# Redesigning a nanobody against a DNA alkylation repair protein

The target was a DNA alkylation repair protein: MYKELEAALLAQKNPQDAAFLQRFFKTGAGEYGEGDKFLGVRVPNVRAVTKQYYKDLSIKDVAELLKSPWHEVRLSALVAMTLQFPKAELCYKTALYKLYIKNIGIGINNWDLVDISCPHIVGAYVFNTDTAALHALARGGLWQKRVAVISTFYFLRKGIVEESLYICELLVDEKHDLLQKAVGWCLREIGKIDEPVLLTFLEQHAATMPRTMLRYSLEKLPQVRRLYYMSLKK

The starting nanobody, numbered sequentially along its chain, was: QVQLQESGGGLVQAGGSLRLSCKASGIDLRNIAVTWYRQAPGKERELVALIQDGIGTLTVDSVKGRFTISRDNVQNTVYLEMNNLKPEDTAVYYCNAESFVEQTDYWGQGTQVTVSS

Computed backbone of the complex, before any changes:
């Protein structure tokens, strides 16, 4: 069944859009997406094709799709996993989760692949089991760290800020641009739910945290508070 | 309820300029991928420009140097500034907003751009 899904995606190949996407997702030498290849299929179409097949994919089928050299085929695998997850029995949820973790930094190797998938698989799984796995991810590489913070968006949608806050504390000194922006984004979302929690974090960290991260976290605060926290610097 | 509303289309002479707007309500465009597409009569919809806040912007080669995509966080609006318009730019222009974490996207109804010679 996975070969039919792969064939359907290949049938929508668009070389001009592929070249565009390869520049946008930074696939050149030394860039964070180095060496990746695109078909030129945009995300709404990937989701539409995936919805036709996801019910018929086994865990082995999804694992094969995650090995694809094509970015959009791996994206489809992750979308399929997110569609299977809510209705799956616990043993299959565990299989999806373990497959996901094994593939971080391998088949799951760019920000879009992380962001579209991890709240619905990793976030959902640890919400009902053990959040200690997120702490371990926060000690890993670039993509493990991004999975750690973005997976907590599952908790944020339920109004729960504590895991997001804890992961943001662990990652507050991160140097990579994509992590500073992800943590800043997460902090902004915390502030939308519970502004005093954000302000307490900023009292502790605003003077020393990366400026990009700070700017992102402040965006929904009133101008007076934004100017105040930006002025704090060591 | 999420809505995207395109505006700023119309009839313009070749060499002229237009500024398209994609204004969102019910969704914050921060950390949302916004893509402008266009569809000329009898042709397939084609990608024109993409902005993902926190990542960057990019335009296709056919409009490079002439079109600029940008965003205004206060107005919750993404713009397509179109300069030196040509008859081949004539199309219906659509914006698409994609939320990766929510696994959902939204389309506007489109705005017509007509470039006369």
């Amino acid at each position: 069944m996975y070969k039919e899904l792969e064939a359907a995606l290949l049938a929508q190949k668009n070389p001009q859009d592929a070249a565009f996407l390869q520049r946008f997702f930074k696939t050149g030498a030394g860039e964070y997406g180095e060496g990746d290849k695109f078909l030129g299929v945009r995300v709404p179409n990937v989701r539409a094709v995936t919805k036709q097949y996801y019910k018929d994919l086994s865990i082995k089928d999804v694992a094969e799709l995650l090995k694809s050299p094509w970015h959009e085929v791996r994206l489809s695998a992750l979308v399929a996993m997110t569609l299977q997850f809510p209705k799956a029995e616990l043993c299959y949820k565990t299989a999806l989760y373990k497959l996901y973790i094994k593939n971080i930094g391998i088949g799951i190797n760019n920000w879009d692949l992380v962001d579209i998938s991890c709240p619905h698989i990793v976030g959902a799984y640890v919400f009902n089991t053990d959040t200690a796995a997120l702490h371990a991810l926060a000690r890993g590489g670039l993509w493990q760290k991004r999975v750690a913070v973005i997976s907590t968006f599952y908790f944020l949608r339920k109004g729960i800020v504590e895991e997001s806050l804890y992961i943001c504390e662990l990652l507050v000194d991160e140097k990579h641009d994509l992590l500073q922006k992800a943590v800043g984004w997460c902090l902004r979302e915390i502030g939308k739910i519970d502004e005093p929690v954000l302000l307490t974090f900023l009292e502790q960290h605003a003077a020393t945290m990366p400026r990009t991260m700070l700017r992102y976290s402040l965006e929904k605060l009133p101008q007076v508070r934004r100017l105040y926290y930006m002025s704090l610097k060591k | 309820q999420v809505q995207l509303q395109e505006s700023g289309g119309g009839l313009v002479q070749a060499g002229g300029s237009l500024r398209l707007s994609c204004k969102a309500s019910g969704i914050d465009l921060r950390n949302i991928a916004v893509t402008w597409y266009r569809q000329a009569p009898g042709k397939e919809r084609e990608l024109v420009a993409l902005i993902q806040d926190g990542i960057g912007t990019l335009t296709v080669d056919s409009v490079k140097g002439r079109f600029t995509i940008s965003r205004d966080n206060v107005q919750n609006t993404v713009y397509l500034e179109m300069n030196n318009l040509k008859p081949e730019d004539t199309a219906v222009y659509y914006c698409n907003a994609e939320s990766f974490v929510e696994q959902t996207d939204y389309w506007g109804q489109g705005t017509q751009v007509t470039v006369s010679s």

All structures and binding changes here were predicted by computation, and none was measured.

## N31→F/V101→P

In the starting binder, our first template, N31 of CDR1 touched target W185 and hydrogen-bonded to R188. V101 of CDR3 lay against target D115, F153 and W185, its backbone bonding to H120. These replacements probably left the nanobody binding far less tightly. No reliable pose emerged, so contacts could not explain why.

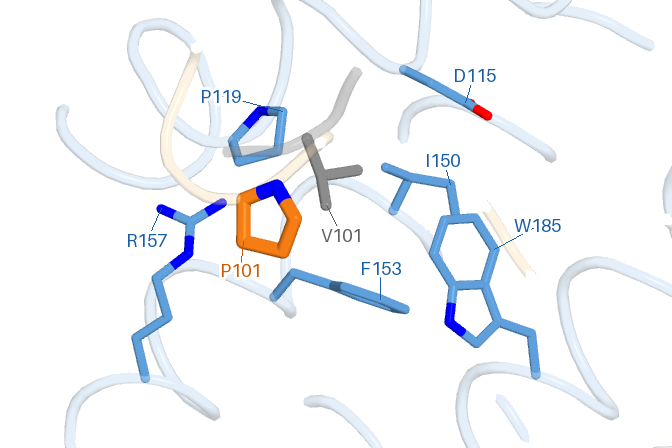
V101→P, overlaid on the earlier pose near target D115, F153 and W185, with the old side chain gray, the new orange and the target blue. Each close-up shows one of several predicted models, with close polar atoms joined by dashes; some don't hold up in repeat predictions, and the text doesn't count them.

## E102→L/T104→V

In CDR3, E102 formed a salt bridge with target R157, while T104 grazed target R47. With both replacements in the template, predicted binding declined. Valine remained peripheral and leucine hardly reached R157, suggesting that the charge pair mattered.

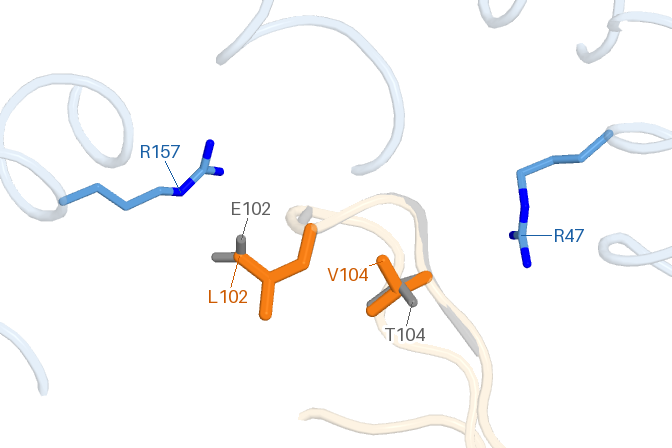
E102→L/T104→V beside target R47 and R157.

## R30→Y/G56→A

R30 of CDR1 paired with target E219 but also pressed against the positive R188; G56 of CDR2 skimmed target F24. Predicted affinity came out about even, and the template stayed. Tyrosine kept both neighbours and alanine settled against F24. Losing an attraction and a repulsion together may have balanced out.

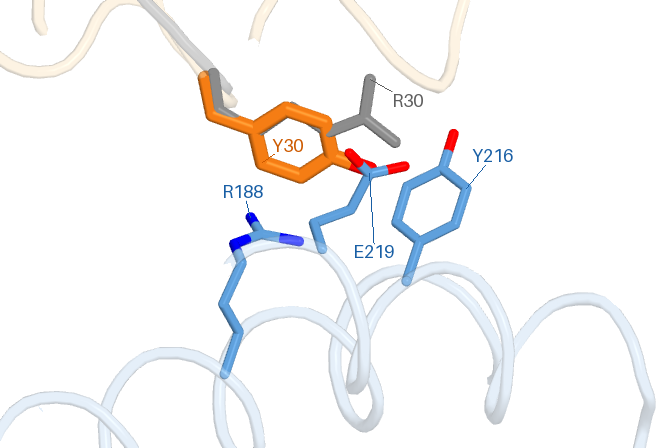
R30→Y with target R188, Y216 and E219.

## D53→W/L58→F

In CDR2, D53 sat near the similarly charged target E219, and L58 rested on target F20, R23 and F24. According to the prediction, this variant bound far worse than the template. It could not be placed confidently, so crowding by either ring was only a guess.

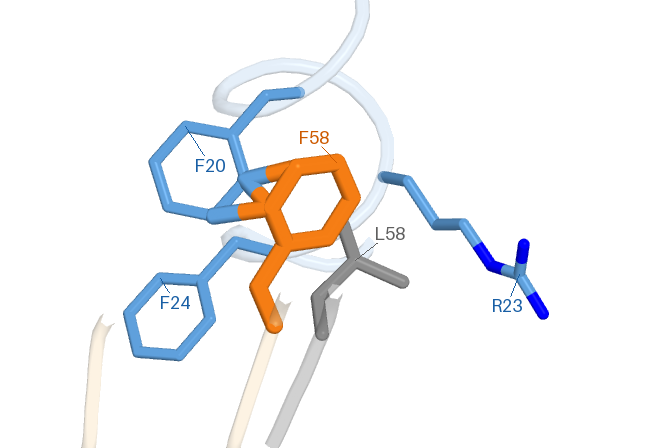
L58→F with target F20, R23 and F24.

## N31→Y/D53→N

This variant changed binder N31, by target W185 and R188, and neutralized binder D53, by target E219. The pair probably weakened binding greatly. Again there was no dependable pose, and neither replacement could be singled out.

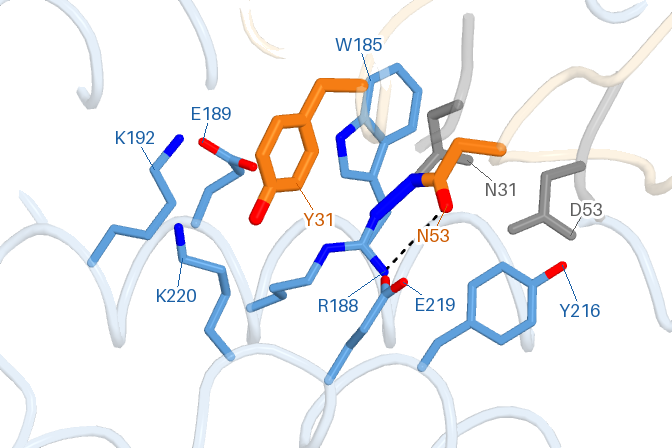
N31→Y/D53→N near target W185, R188 and E219.

## V101→W/Q103→T

Back in CDR3, V101 nestled among target D115, F153 and W185, while Q103 hydrogen-bonded to target T82 and the I116 backbone. Computed affinity came out far behind the template's.

Tryptophan lay against target F153 and R157 instead. Threonine touched target H120 and made a backbone bond to R47, but glutamine's bonds were gone, as was the bridge from binder E98 to R47. A bulkier residue and a shorter one had probably reseated the loop.

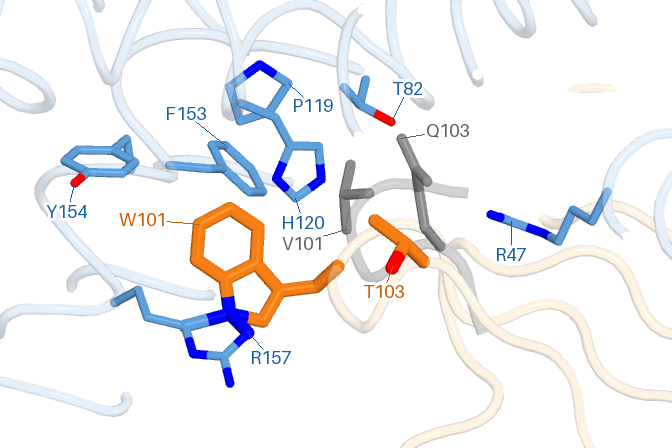
V101→W/Q103→T among target R47, T82, H120, F153 and R157.

## T57→S/L58→G

In CDR2, T57 only brushed target F24, whereas L58 covered target F20, R23 and F24. When both were trimmed, predicted binding improved, and this variant became the template.

Serine still brushed F24, and glycine scarcely met F20. Elsewhere, framework residues L47 and W107 gained contacts with target D17 and P44, respectively, while binder T35 and Y37 lost hydrogen bonds to target R42. Perhaps less bulk or a more flexible backbone let the nanobody settle differently.

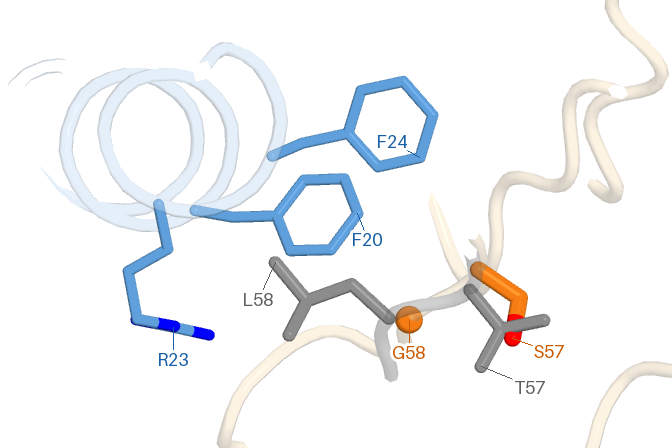
T57→S/L58→G beside target F20, R23 and F24.

## D53→R/S57→W

Binder D53 still faced the negative target E219, and S57 lay at the edge of target F24. The model had this variant binding far worse than the new template. Arginine bridged to E219 and touched target Y216, but approached the positive R188, while tryptophan added little contact. Repulsion or bulk may have outweighed the new bridge.

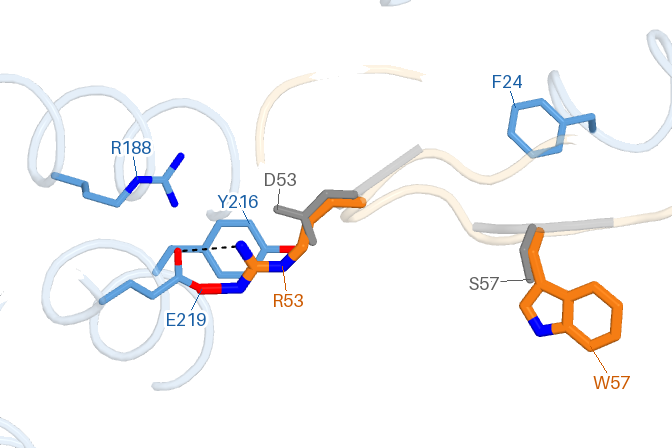
D53→R/S57→W with target F24, R188, Y216 and E219.

## T59→W/F100→M

T59 of CDR2 grazed target F20 and R23, while F100 of CDR3 fitted among target V43, W111, D112, D115 and I116. These replacements probably loosened binding. W59 made a backbone hydrogen bond to R23, but methionine lost W111, and binder G54 lost its bond to target K181. The missing aromatic ring was a plausible cause.

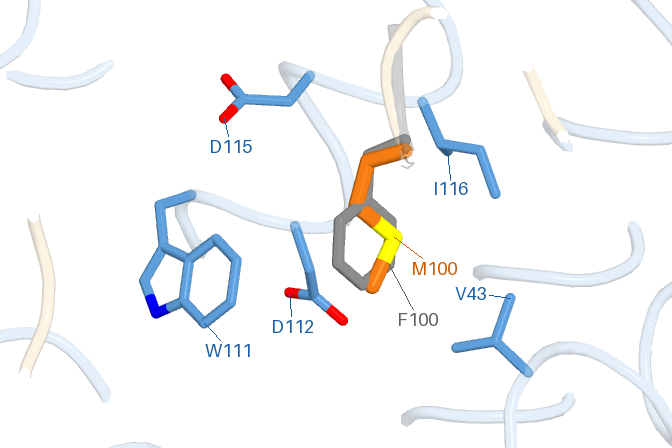
F100→M among target V43, W111, D112, D115 and I116.

## N31→H/T104→V

Binder N31 now hydrogen-bonded to both target W185 and R188, and binder T104 hardly met target R47. With these replacements, modelled binding held about steady, so the template was kept. Histidine lay against target W185 and Y216 and preserved the R188 bond, which may explain why it was tolerated.

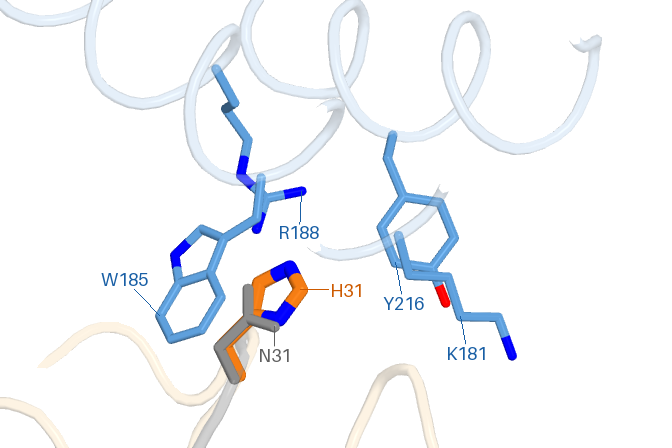
N31→H with target W185, R188 and Y216.

## N31→K/F100→M

This variant altered binder N31, bonded to target W185 and R188, and binder F100, seated by target W111. Its predicted affinity fell far behind the template's. Lysine touched W185 but made neither hydrogen bond, and methionine lost target W111 and D112. Both losses could have contributed.

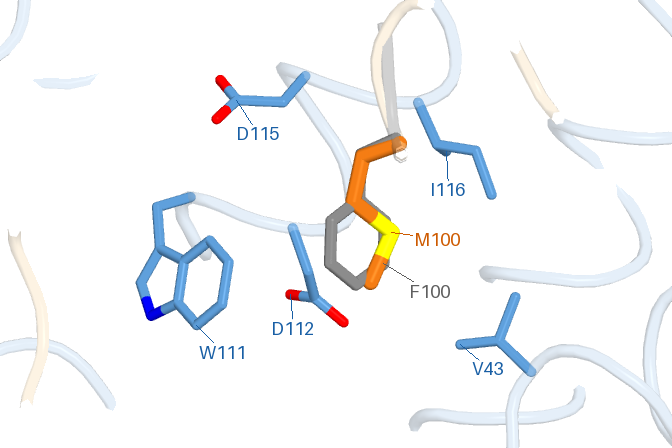
F100→M near target V43, W111, D112 and I116.

## Q52→R/D105→Q

Q52 of CDR2 leaned on target W111, and D105 of CDR3 formed a salt bridge with target R47. According to the prediction, this variant bound better than the template, and it took over that role.

Arginine kept W111 and gained a bridge to target D115, despite the positive R146 nearby. Glutamine gave up the R47 bridge and rested on target P44. The new charge pair was a tempting explanation, but neither replacement was tested alone.

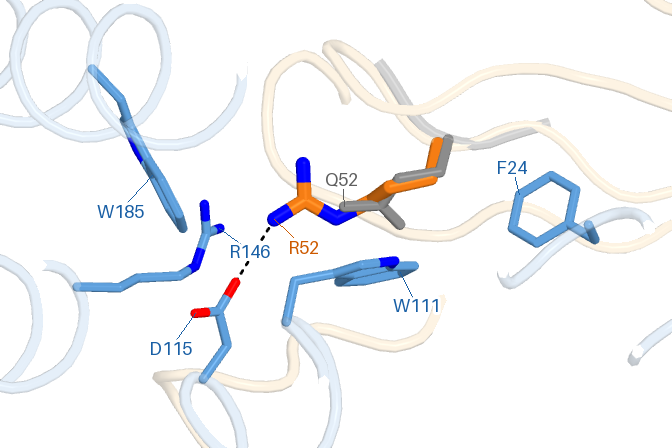
Q52→R with target W111, D115 and R146.

## V101→R/Q103→E

Binder V101 touched target D115, P119 and W185, while binder Q103 bonded to target T82 and the I116 backbone. Introducing these charges probably left binding far weaker. Arginine merely skimmed target R157, glutamate moved to target L83, and binder F100 lost target V43, W111 and D112. The loop had apparently been dislodged.

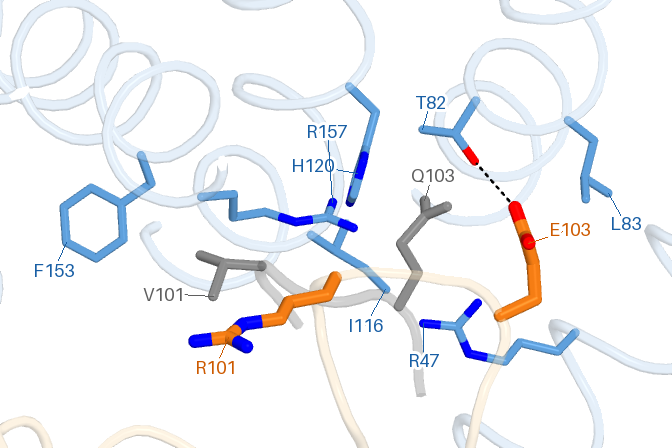
V101→R/Q103→E near target T82, L83, I116 and R157.

## N31→R/T59→L

Binder N31 held its hydrogen bonds to target W185 and R188, and binder T59 lay just within reach of target F20 and R23. When both were replaced, predicted binding declined.

Leucine stayed marginal. Arginine touched target W185 and Y216 and bridged to E219, but lost the hydrogen bonds and brought positive charge beside R188. Binder D28 also lost its bridge to target K192. Those costs likely exceeded the gain.

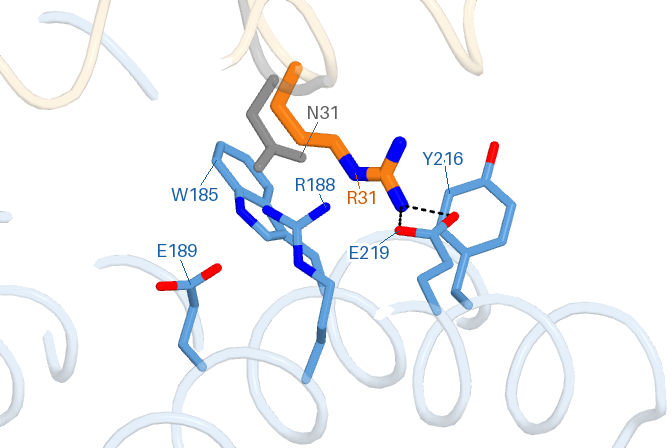
N31→R with target W185, R188, Y216 and E219.

## L50→K/R52→L

In CDR2, L50 lay against target F20 and F24, and R52 touched target W111 while pairing with D115. Computed affinity came out far behind the template's. Lysine still met both phenylalanines, and leucine kept W111 without the bridge. Holding a charge against that hydrophobic patch was probably costly.

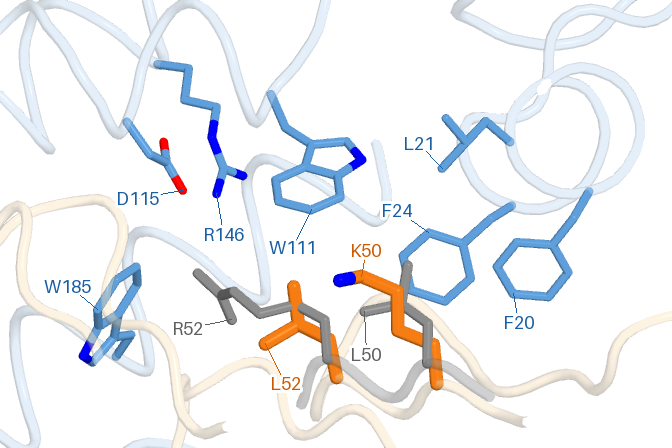
L50→K/R52→L among target F20, F24, W111 and D115.

## R30→L/R52→L

Binder R30 paired with target E219 near the positive R188 and K220, and binder R52 paired with target D115 near R146. By prediction, this variant bound about as well as the template, which was retained.

The leucines kept contact with target R188, E219 and W111, shedding bridges and repulsions alike. This suggested that the R52 bridge was dispensable, and that L50→K was the likelier cause of the previous decline.

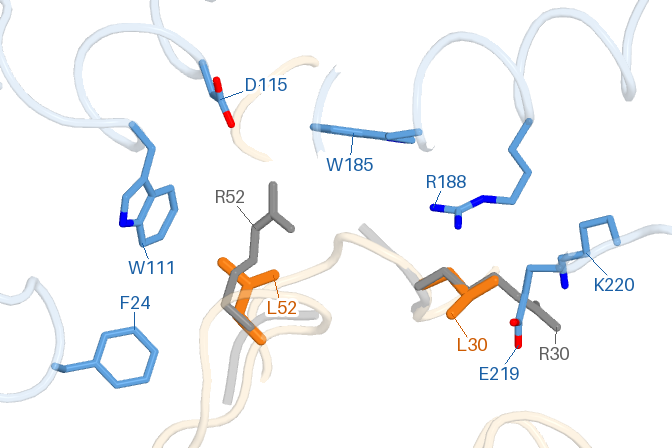
R30→L/R52→L with target W111, D115, R188 and E219.

## T57→S/L58→G/Q52→R/D105→Q

The best design carried these four replacements and was predicted to bind far better than the start: QVQLQESGGGLVQAGGSLRLSCKASGIDLRNIAVTWYRQAPGKERELVALIRDGIGSGTVDSVKGRFTISRDNVQNTVYLEMNNLKPEDTAVYYCNAESFVEQTQYWGQGTQVTVSS

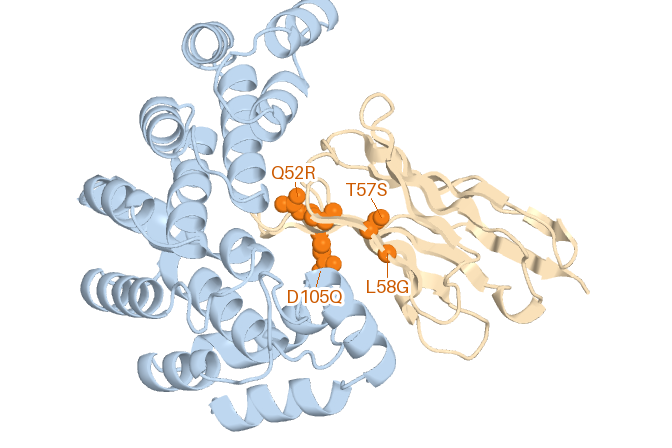
The final complex, with the target pale blue, the binder pale orange and the changed side chains as orange spheres.

So what did this target want? Since replacements came in pairs, single-position preferences remained inferences. In CDR3, the predictions favored aromatic F100 against target W111, compact hydrophobic V101 by target W185, acidic E102 opposite target R157, and the Q103 amide reaching target T82 and I116.

In CDR1, they favored asparagine or histidine at 31, hydrogen-bonding to target R188, while 30 tolerated tyrosine or leucine. In CDR2, they favored hydrophobic L50 on target F20 and F24, small residues at 57 and 58, and arginine or leucine at 52 against target W111, alongside glutamine at CDR3 position 105.

The predictions argued against positive charges or large rings at binder position 31, lysine at 50, methionine at 100, and proline, bulk or charge at 101. Every variant replacing binder D53 also fared badly, despite that residue's like-charged neighbour. A new salt bridge alone was no guarantee of better predicted binding.